# Mutating a minibinder against a stress-response A/B barrel protein

The target was a stress-response A/B barrel domain-containing protein from Actinomycetes.

Target sequence: MIHHLLFFWFRKDASQADVEEVLAGMRSFATIPAVKSLSISENRDFPETSAPFTHAAVLTFDDVVGRNTYLADDLHQAVRRKAMSVLGELRTISVDTGRAAESVARDESRAPDGFSS

Starting binder: HDEEDEEEEEEFREAMKEIIRDLIEMIENMRQLAREYLDEDDAEKMIKKLDQLDKILREMLKNPDLQTREVFVEAVMNVMQLEYIIDQKR

Predicted complex (target, then binder):
Amino acid sequence: MIHHLLFFWFRKDASQADVEEVLAGMRSFATIPAVKSLSISENRDFPETSAPFTHAAVLTFDDVVGRNTYLADDLHQAVRRKAMSVLGELRTISVDTGRAAESVARDESRAPDGFSS
Amino acid sequence: HDEEDEEEEEEFREAMKEIIRDLIEMIENMRQLAREYLDEDDAEKMIKKLDQLDKILREMLKNPDLQTREVFVEAVMNVMQLEYIIDQKR
């Protein structure tokens, strides 16, 4: 099973309508057959003044093929294009529970084809 | 049926614990970077936060009740928050 974690925040100049559009789009990823589960949460309990990451999402897939199918899905691609204009940062971490020896928390926190390369 | 769920949950816990150990190592590096790149007041505040996260991460390794996806995601996010803040000052 693949646990795909996303951490992000919205640019300060992003409109509330654009923010809501992107979040609704991300919630619609649950309709993609390869997506076994989806959750999106807002983290508002930061004790410090400049904590930038405000949101986390977790998607699960049966395997790498499922995750790659999701990444290539037209719905995902459309939402990703909109997100590129309104997110300040997006970091991703994939955890493969069938391959527990492969931790990627330190070096793989980049969006696939995301805002930062 | 229940055995399959327990095996899957155990595999998740083992994968999570490996990442938690990596995060603890990251926190030690982050203390050094905070001392090097932040001014004295900001470094002191940052080190207190890093010490709090270190405690939480070490407790997660010891306590199976804390070895859940929700707690894990929150811990990863908190470490990434502090890493980003320090990295902006390098």

All structures and effects here were predicted by a model, and none was tested experimentally.

## Mutant 1: binder position 77

The first mutation was methionine 77 to valine, in helix 3. The starting binder had no reliable pose, so Met77 had no assignable contacts. The result was a predicted loss, and the starting sequence stayed. The mutant could not be placed reliably either, leaving the cause unclear.

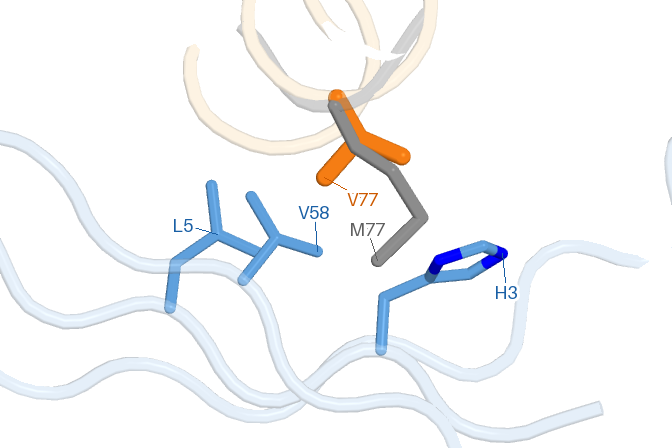
Methionine 77 to valine near target His3, Leu5 and Val58, with the old binder overlaid on the new pose (old side chain gray, new orange, target residues blue). Throughout, dashed lines are the polar contacts of just the one model drawn; the discussion ignores those that don't recur across predictions.

## Mutant 2: binder positions 11, 49 and 72

This mutant combined glutamate 11 to glutamine, lysine 49 to isoleucine and phenylalanine 72 to isoleucine, one in each helix and none with known contacts. Together they were predicted to be harmful and were dropped. The pose remained uncertain, and no single mutation could be blamed.

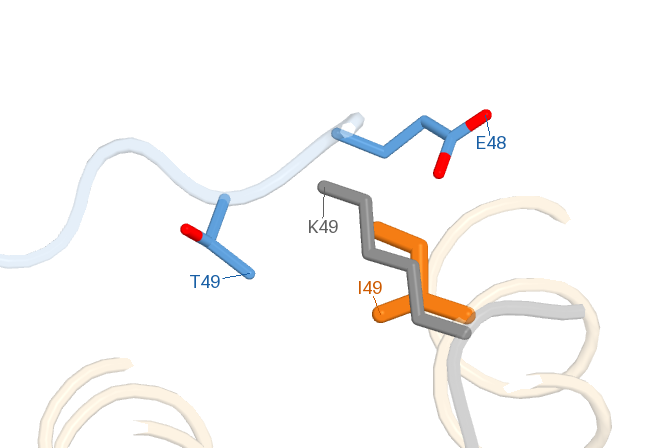
Lysine 49 to isoleucine, with target Glu48 and Thr49.

## Mutant 3: binder position 87

Next came aspartate 87 to arginine in helix 3, again with no dependable contacts beforehand. This was a predicted gain and became the best design so far. A credible pose emerged, with Arg87 forming a salt bridge to target Glu89. Reversing the charge probably turned repulsion into attraction, despite the positive target Arg91 nearby.

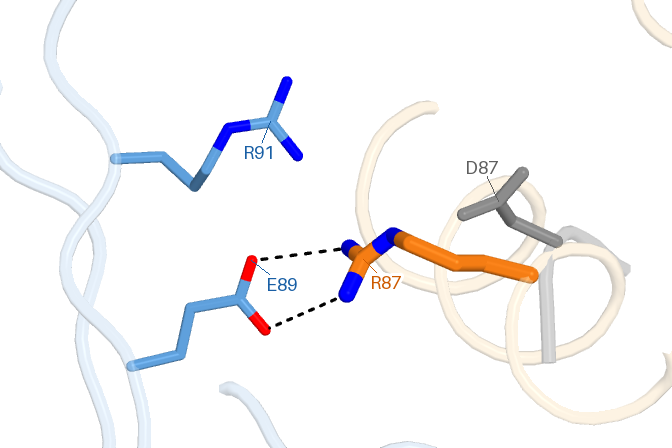
Aspartate 87 to arginine, with target Glu89 and Arg91.

## Mutant 4: binder positions 74, 77 and 80

Helix 3 received glutamate 74 to glutamine, methionine 77 to phenylalanine and methionine 80 to phenylalanine. Glu74 had no persistent contact. Met77 lay against target Phe7, Asn43, Phe53 and Ala56, and Met80 against target Phe7, Phe53 and Arg91.

The set was predicted to be helpful and was kept. Gln74 hydrogen-bonded to target Asn43, Phe77 added target Thr54 and His55, and Phe80 added target Ile93. The rings may have covered this aromatic patch more fully, though the three mutations shared the credit.

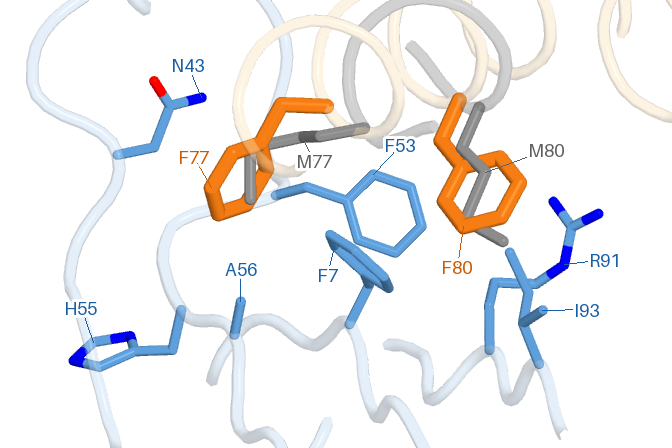
Methionines 77 and 80 to phenylalanine, with target residues including Phe7, Phe53 and Ile93.

## Mutant 5: binder position 72

Phenylalanine 72 to isoleucine returned, now alone. Phe72 had rested on target Leu5. The predicted gain was large, and the mutation was carried forward.

Ile72 itself made no lasting target contact. However, binder Arg69, Val76 and Phe77 picked up target Val58, Ile93 and Glu42, respectively, while a few other contacts disappeared. Removing the ring perhaps let helix 3 settle better, a benefit that mutant 2's different background or other mutations could have hidden.

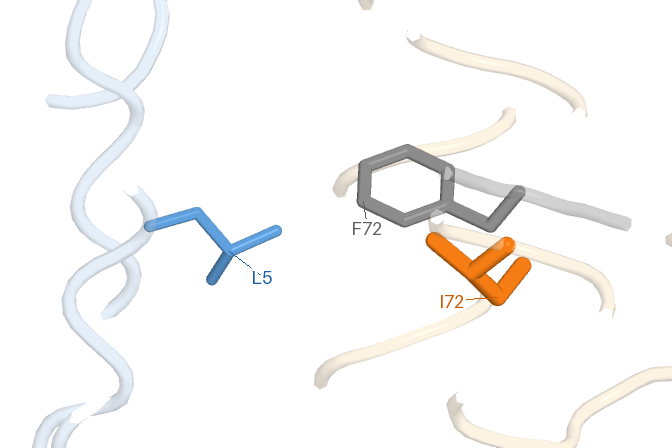
Phenylalanine 72 to isoleucine, with target Leu5.

## Mutant 6: binder position 18

Glutamate 18 to asparagine changed a helix 1 residue that leaned on target Val95. It was predicted to be harmful and was not kept. Asn18 only grazed target Ala100, and binder Ala15 and Ile19 switched partners. The shorter side chain probably could not reach Val95, and asparagine also suits helices less well.

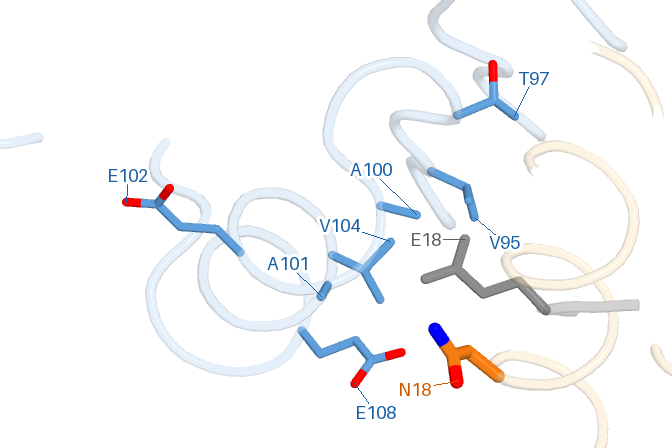
Glutamate 18 to asparagine, with target residues including Val95 and Ala100.

## Mutant 7: binder positions 74 and 76

Glutamine 74 to lysine was paired with valine 76 to proline. Gln74 had hydrogen-bonded to target Asn43, and Val76 had touched target Phe7 and Ile93. A large predicted loss ruled the pair out. Lys74 lost the hydrogen bond. Pro76 kept both contacts but, lacking a backbone NH, may have distorted helix 3.

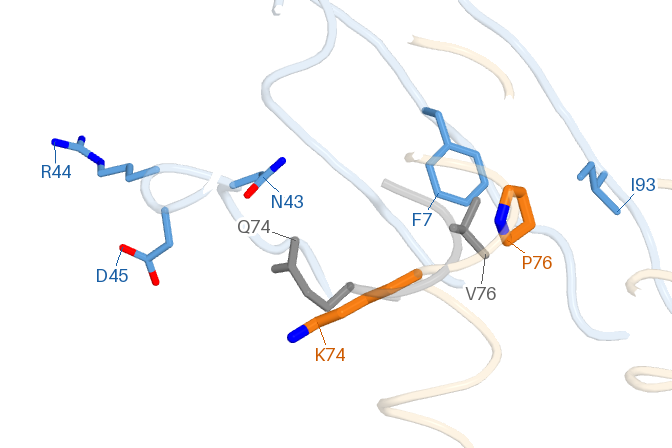
Valine 76 to proline and glutamine 74 to lysine, with target residues including Phe7, Asn43 and Ile93.

## Mutant 8: binder position 74

Glutamine 74 to tyrosine altered the same partner of target Asn43. This was a predicted loss, so glutamine stayed. Like glutamate and lysine, tyrosine found no stable contact, suggesting that glutamine's amide had the reach and hydrogen-bonding groups this spot favored.

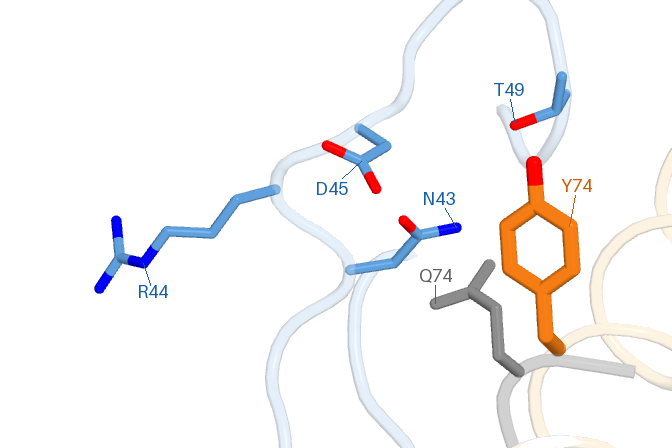
Glutamine 74 to tyrosine, with target Asn43, Arg44, Asp45 and Thr49.

## Mutant 9: binder positions 12 and 73

Here the mutations were phenylalanine 12 to methionine and valine 73 to leucine. Phe12 had contacted target His3, while Val73 only brushed target Phe7, Ser41, Ala56 and Val58. The pair was predicted to be helpful and became the best design so far.

Met12 retained His3, and Leu73 nestled against target Leu5, Phe7, Ala56 and Val58. Binder Glu10 gained a salt bridge to target Arg99, which binder Glu11 now touched too. Leucine plausibly filled a hydrophobic gap, but neither mutation was tried alone.

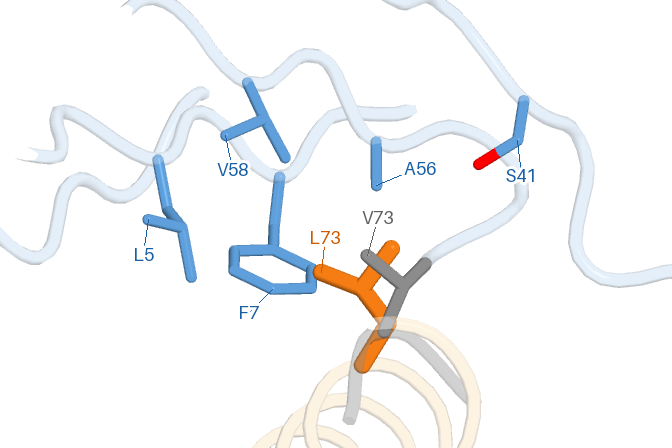
Valine 73 to leucine, with target Leu5, Phe7, Ser41, Ala56 and Val58.

## Mutant 10: binder positions 14, 19 and 29

Helix 1 took glutamate 14 to leucine, isoleucine 19 to alanine and asparagine 29 to glutamine. Glu14 had touched target Thr97 and formed a salt bridge with target Arg99. Ile19 had covered target Leu5 and Val95, and Asn29 had no regular partner.

The combination, a predicted loss, was discarded. Leu14 kept its packing, but both binder salt bridges to Arg99 vanished. Ala19 scarcely reached Val95, and Gln29 still had no partner. Lost charge pairing, lost hydrophobic bulk or both could have been responsible.

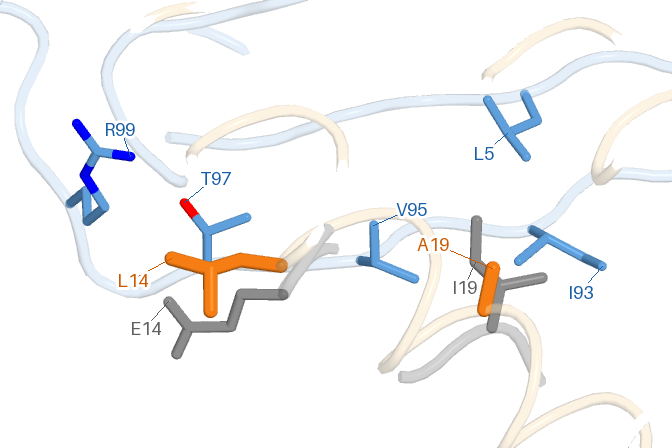
Glutamate 14 to leucine and isoleucine 19 to alanine, with target residues including Leu5, Val95 and Arg99.

## Mutant 11: binder position 77

Phenylalanine 77 to methionine restored the original residue where the ring had spanned target Phe7, Asn43 and Phe53 through Ala56. The reversion was predicted to be very harmful, so phenylalanine remained. Met77 lost Thr54 and His55, and binder Glu10 and Glu11 also shed contacts. This single mutation suggested that the broad, rigid ring helped anchor the binder.

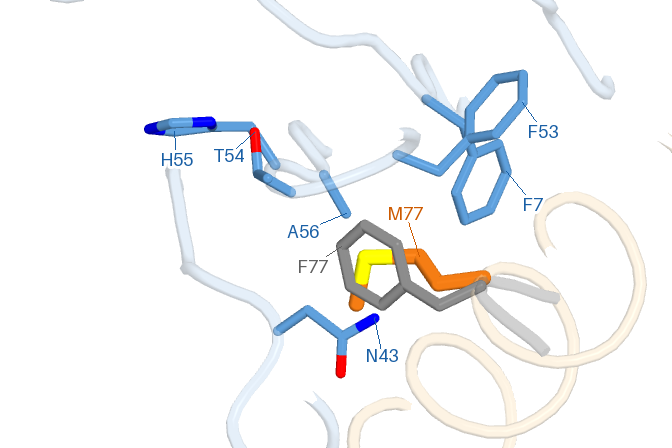
Phenylalanine 77 to methionine, with target residues including Phe7, Thr54 and His55.

## Mutant 12: binder position 11

Glutamate 11 to aspartate shortened a side chain that touched target Met1 and Arg99 and hydrogen-bonded to target His3 and Thr97. It was predicted to be harmless but no improvement, and was not adopted. Asp11 kept both hydrogen bonds, which may explain the tolerance, even though binder Glu10 lost its salt bridge.

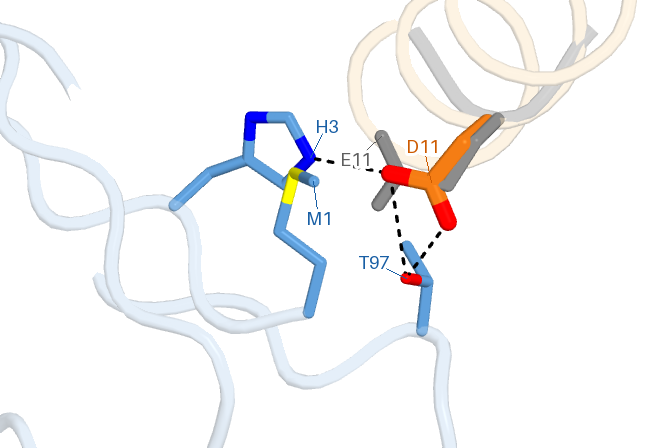
Glutamate 11 to aspartate near target Met1, His3 and Thr97, with the old binder overlaid on the new pose.

## Mutant 13: binder positions 76 and 80

Valine 76 to isoleucine came with phenylalanine 80 to aspartate. Both old residues had contacted target Phe7 and Ile93, and Phe80 also met target Phe53 and Arg91. The pair brought a large predicted loss and was rejected. No reliable pose remained. Putting a charge on a largely hydrophobic patch seemed the likelier cause, although Ile76 could have contributed.

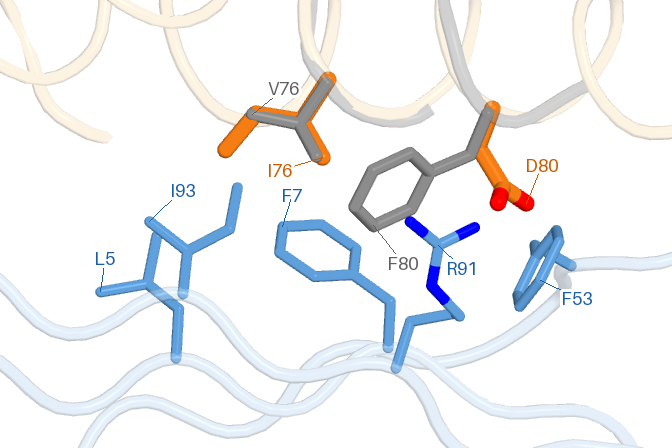
Phenylalanine 80 to aspartate and valine 76 to isoleucine, overlaid on the earlier pose, with target residues including Phe7, Phe53 and Ile93.

## Mutant 14: binder position 25

Glutamate 25 to lysine reversed a helix 1 charge with no consistent target contact. The predicted effect was neutral, and Glu25 stayed. Lysine found no partner either, presumably because this position lay outside the interface.

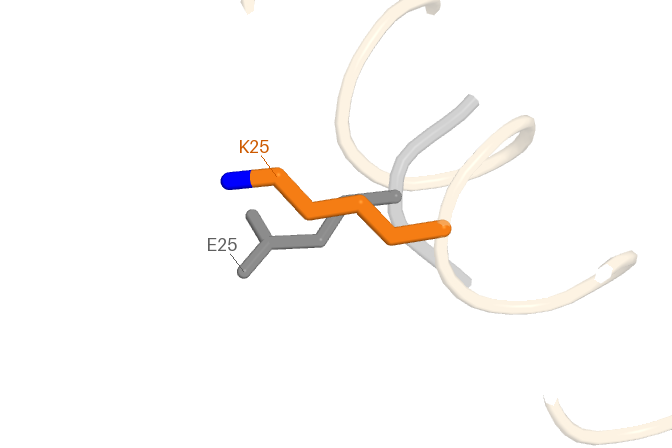
Glutamate 25 to lysine, with no target residue close enough to draw.

## Mutant 15: binder position 73

Leucine 73 to tyrosine replaced the residue seated against target Leu5, Phe7, Ala56 and Val58. The predicted loss was large, and leucine was retained. Tyr73 traded Leu5 for target Ser41, while binder Arg69 lost Val58 and binder Phe77 lost Ala56. The larger, more polar ring probably displaced its neighbors.

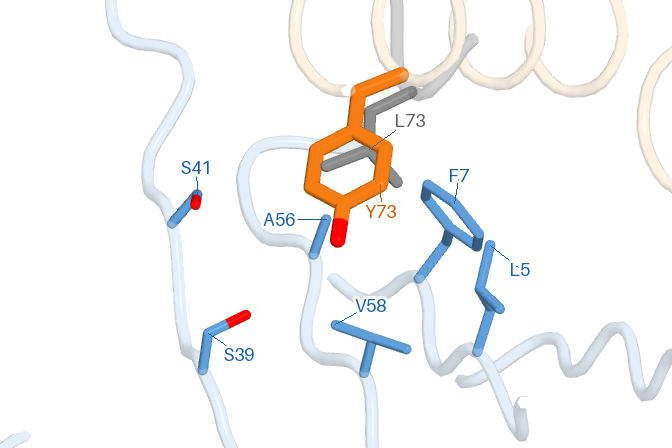
Leucine 73 to tyrosine, with target residues including Leu5, Ser41 and Val58.

## Mutant 16: binder positions 10, 15 and 69

This mutant carried glutamate 10 to aspartate, alanine 15 to arginine and arginine 69 to leucine. Glu10 had paired with target Arg99, Ala15 had sat against target His3, and Arg69 had touched target Val58. The set was predicted to be very harmful and was dropped. The pose became unreliable. Arginine may have been too bulky for alanine's place, but the effects could not be separated.

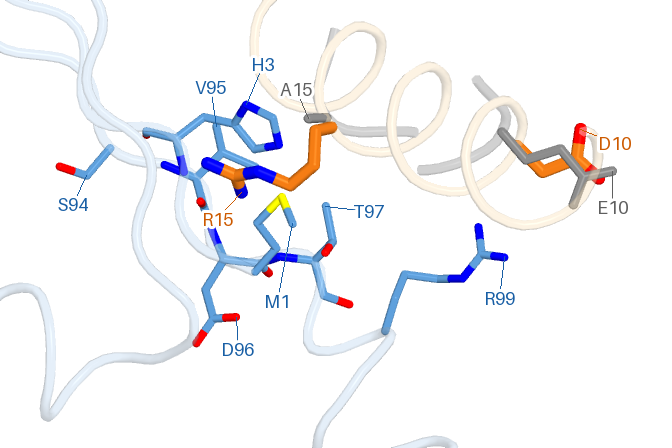
Alanine 15 to arginine and glutamate 10 to aspartate, overlaid on the earlier pose, with target residues including His3 and Arg99.

## The best design and what the target favors

Mutant 9 was the overall best, a large predicted gain over the start with a confidently modelled interface. It carried Met12, Ile72, Leu73, Gln74, Phe77, Phe80 and Arg87.

Final binder: HDEEDEEEEEEMREAMKEIIRDLIEMIENMRQLAREYLDEDDAEKMIKKLDQLDKILREMLKNPDLQTREVILQAVFNVFQLEYIIRQKR

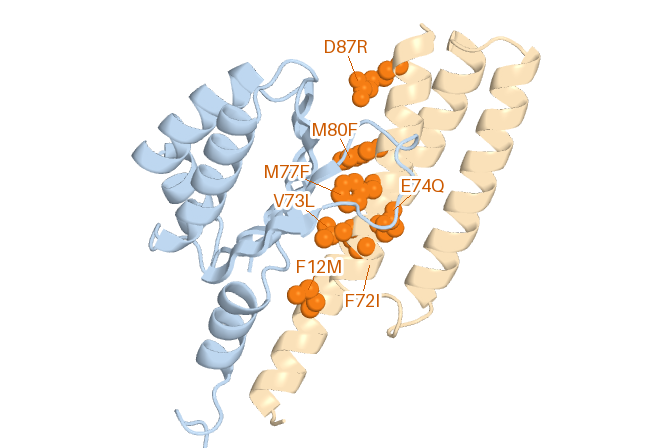
The final complex, with the target pale blue, the binder pale orange and the side chains that differ from the start as orange spheres.

The predictions favored a hydrophobic face on binder helix 3, laid over the target's strands around Phe7. Phe77 had the most direct support, alongside Leu73, Val76 and Phe80. Isoleucine was strongly preferred to phenylalanine at binder position 72, apparently indirectly. At the edges, binder Gln74 suited target Asn43, and binder Arg87 suited target Glu89.

On helix 1, the preferred design had Glu18 and Ile19 against target Val95, a small Ala15 beside target His3, and Glu10 and Glu14 facing target Arg99, though only Glu18 among these was mutated alone. Either acidic residue served at binder position 11.

The predictions argued against asparagine at binder position 18, tyrosine at 73 or 74, and methionine at 77. Combined mutants also cast doubt on proline within helix 3, a charge at 80, bulk at 15, and removing the charge at 14 or the hydrophobic bulk at 19.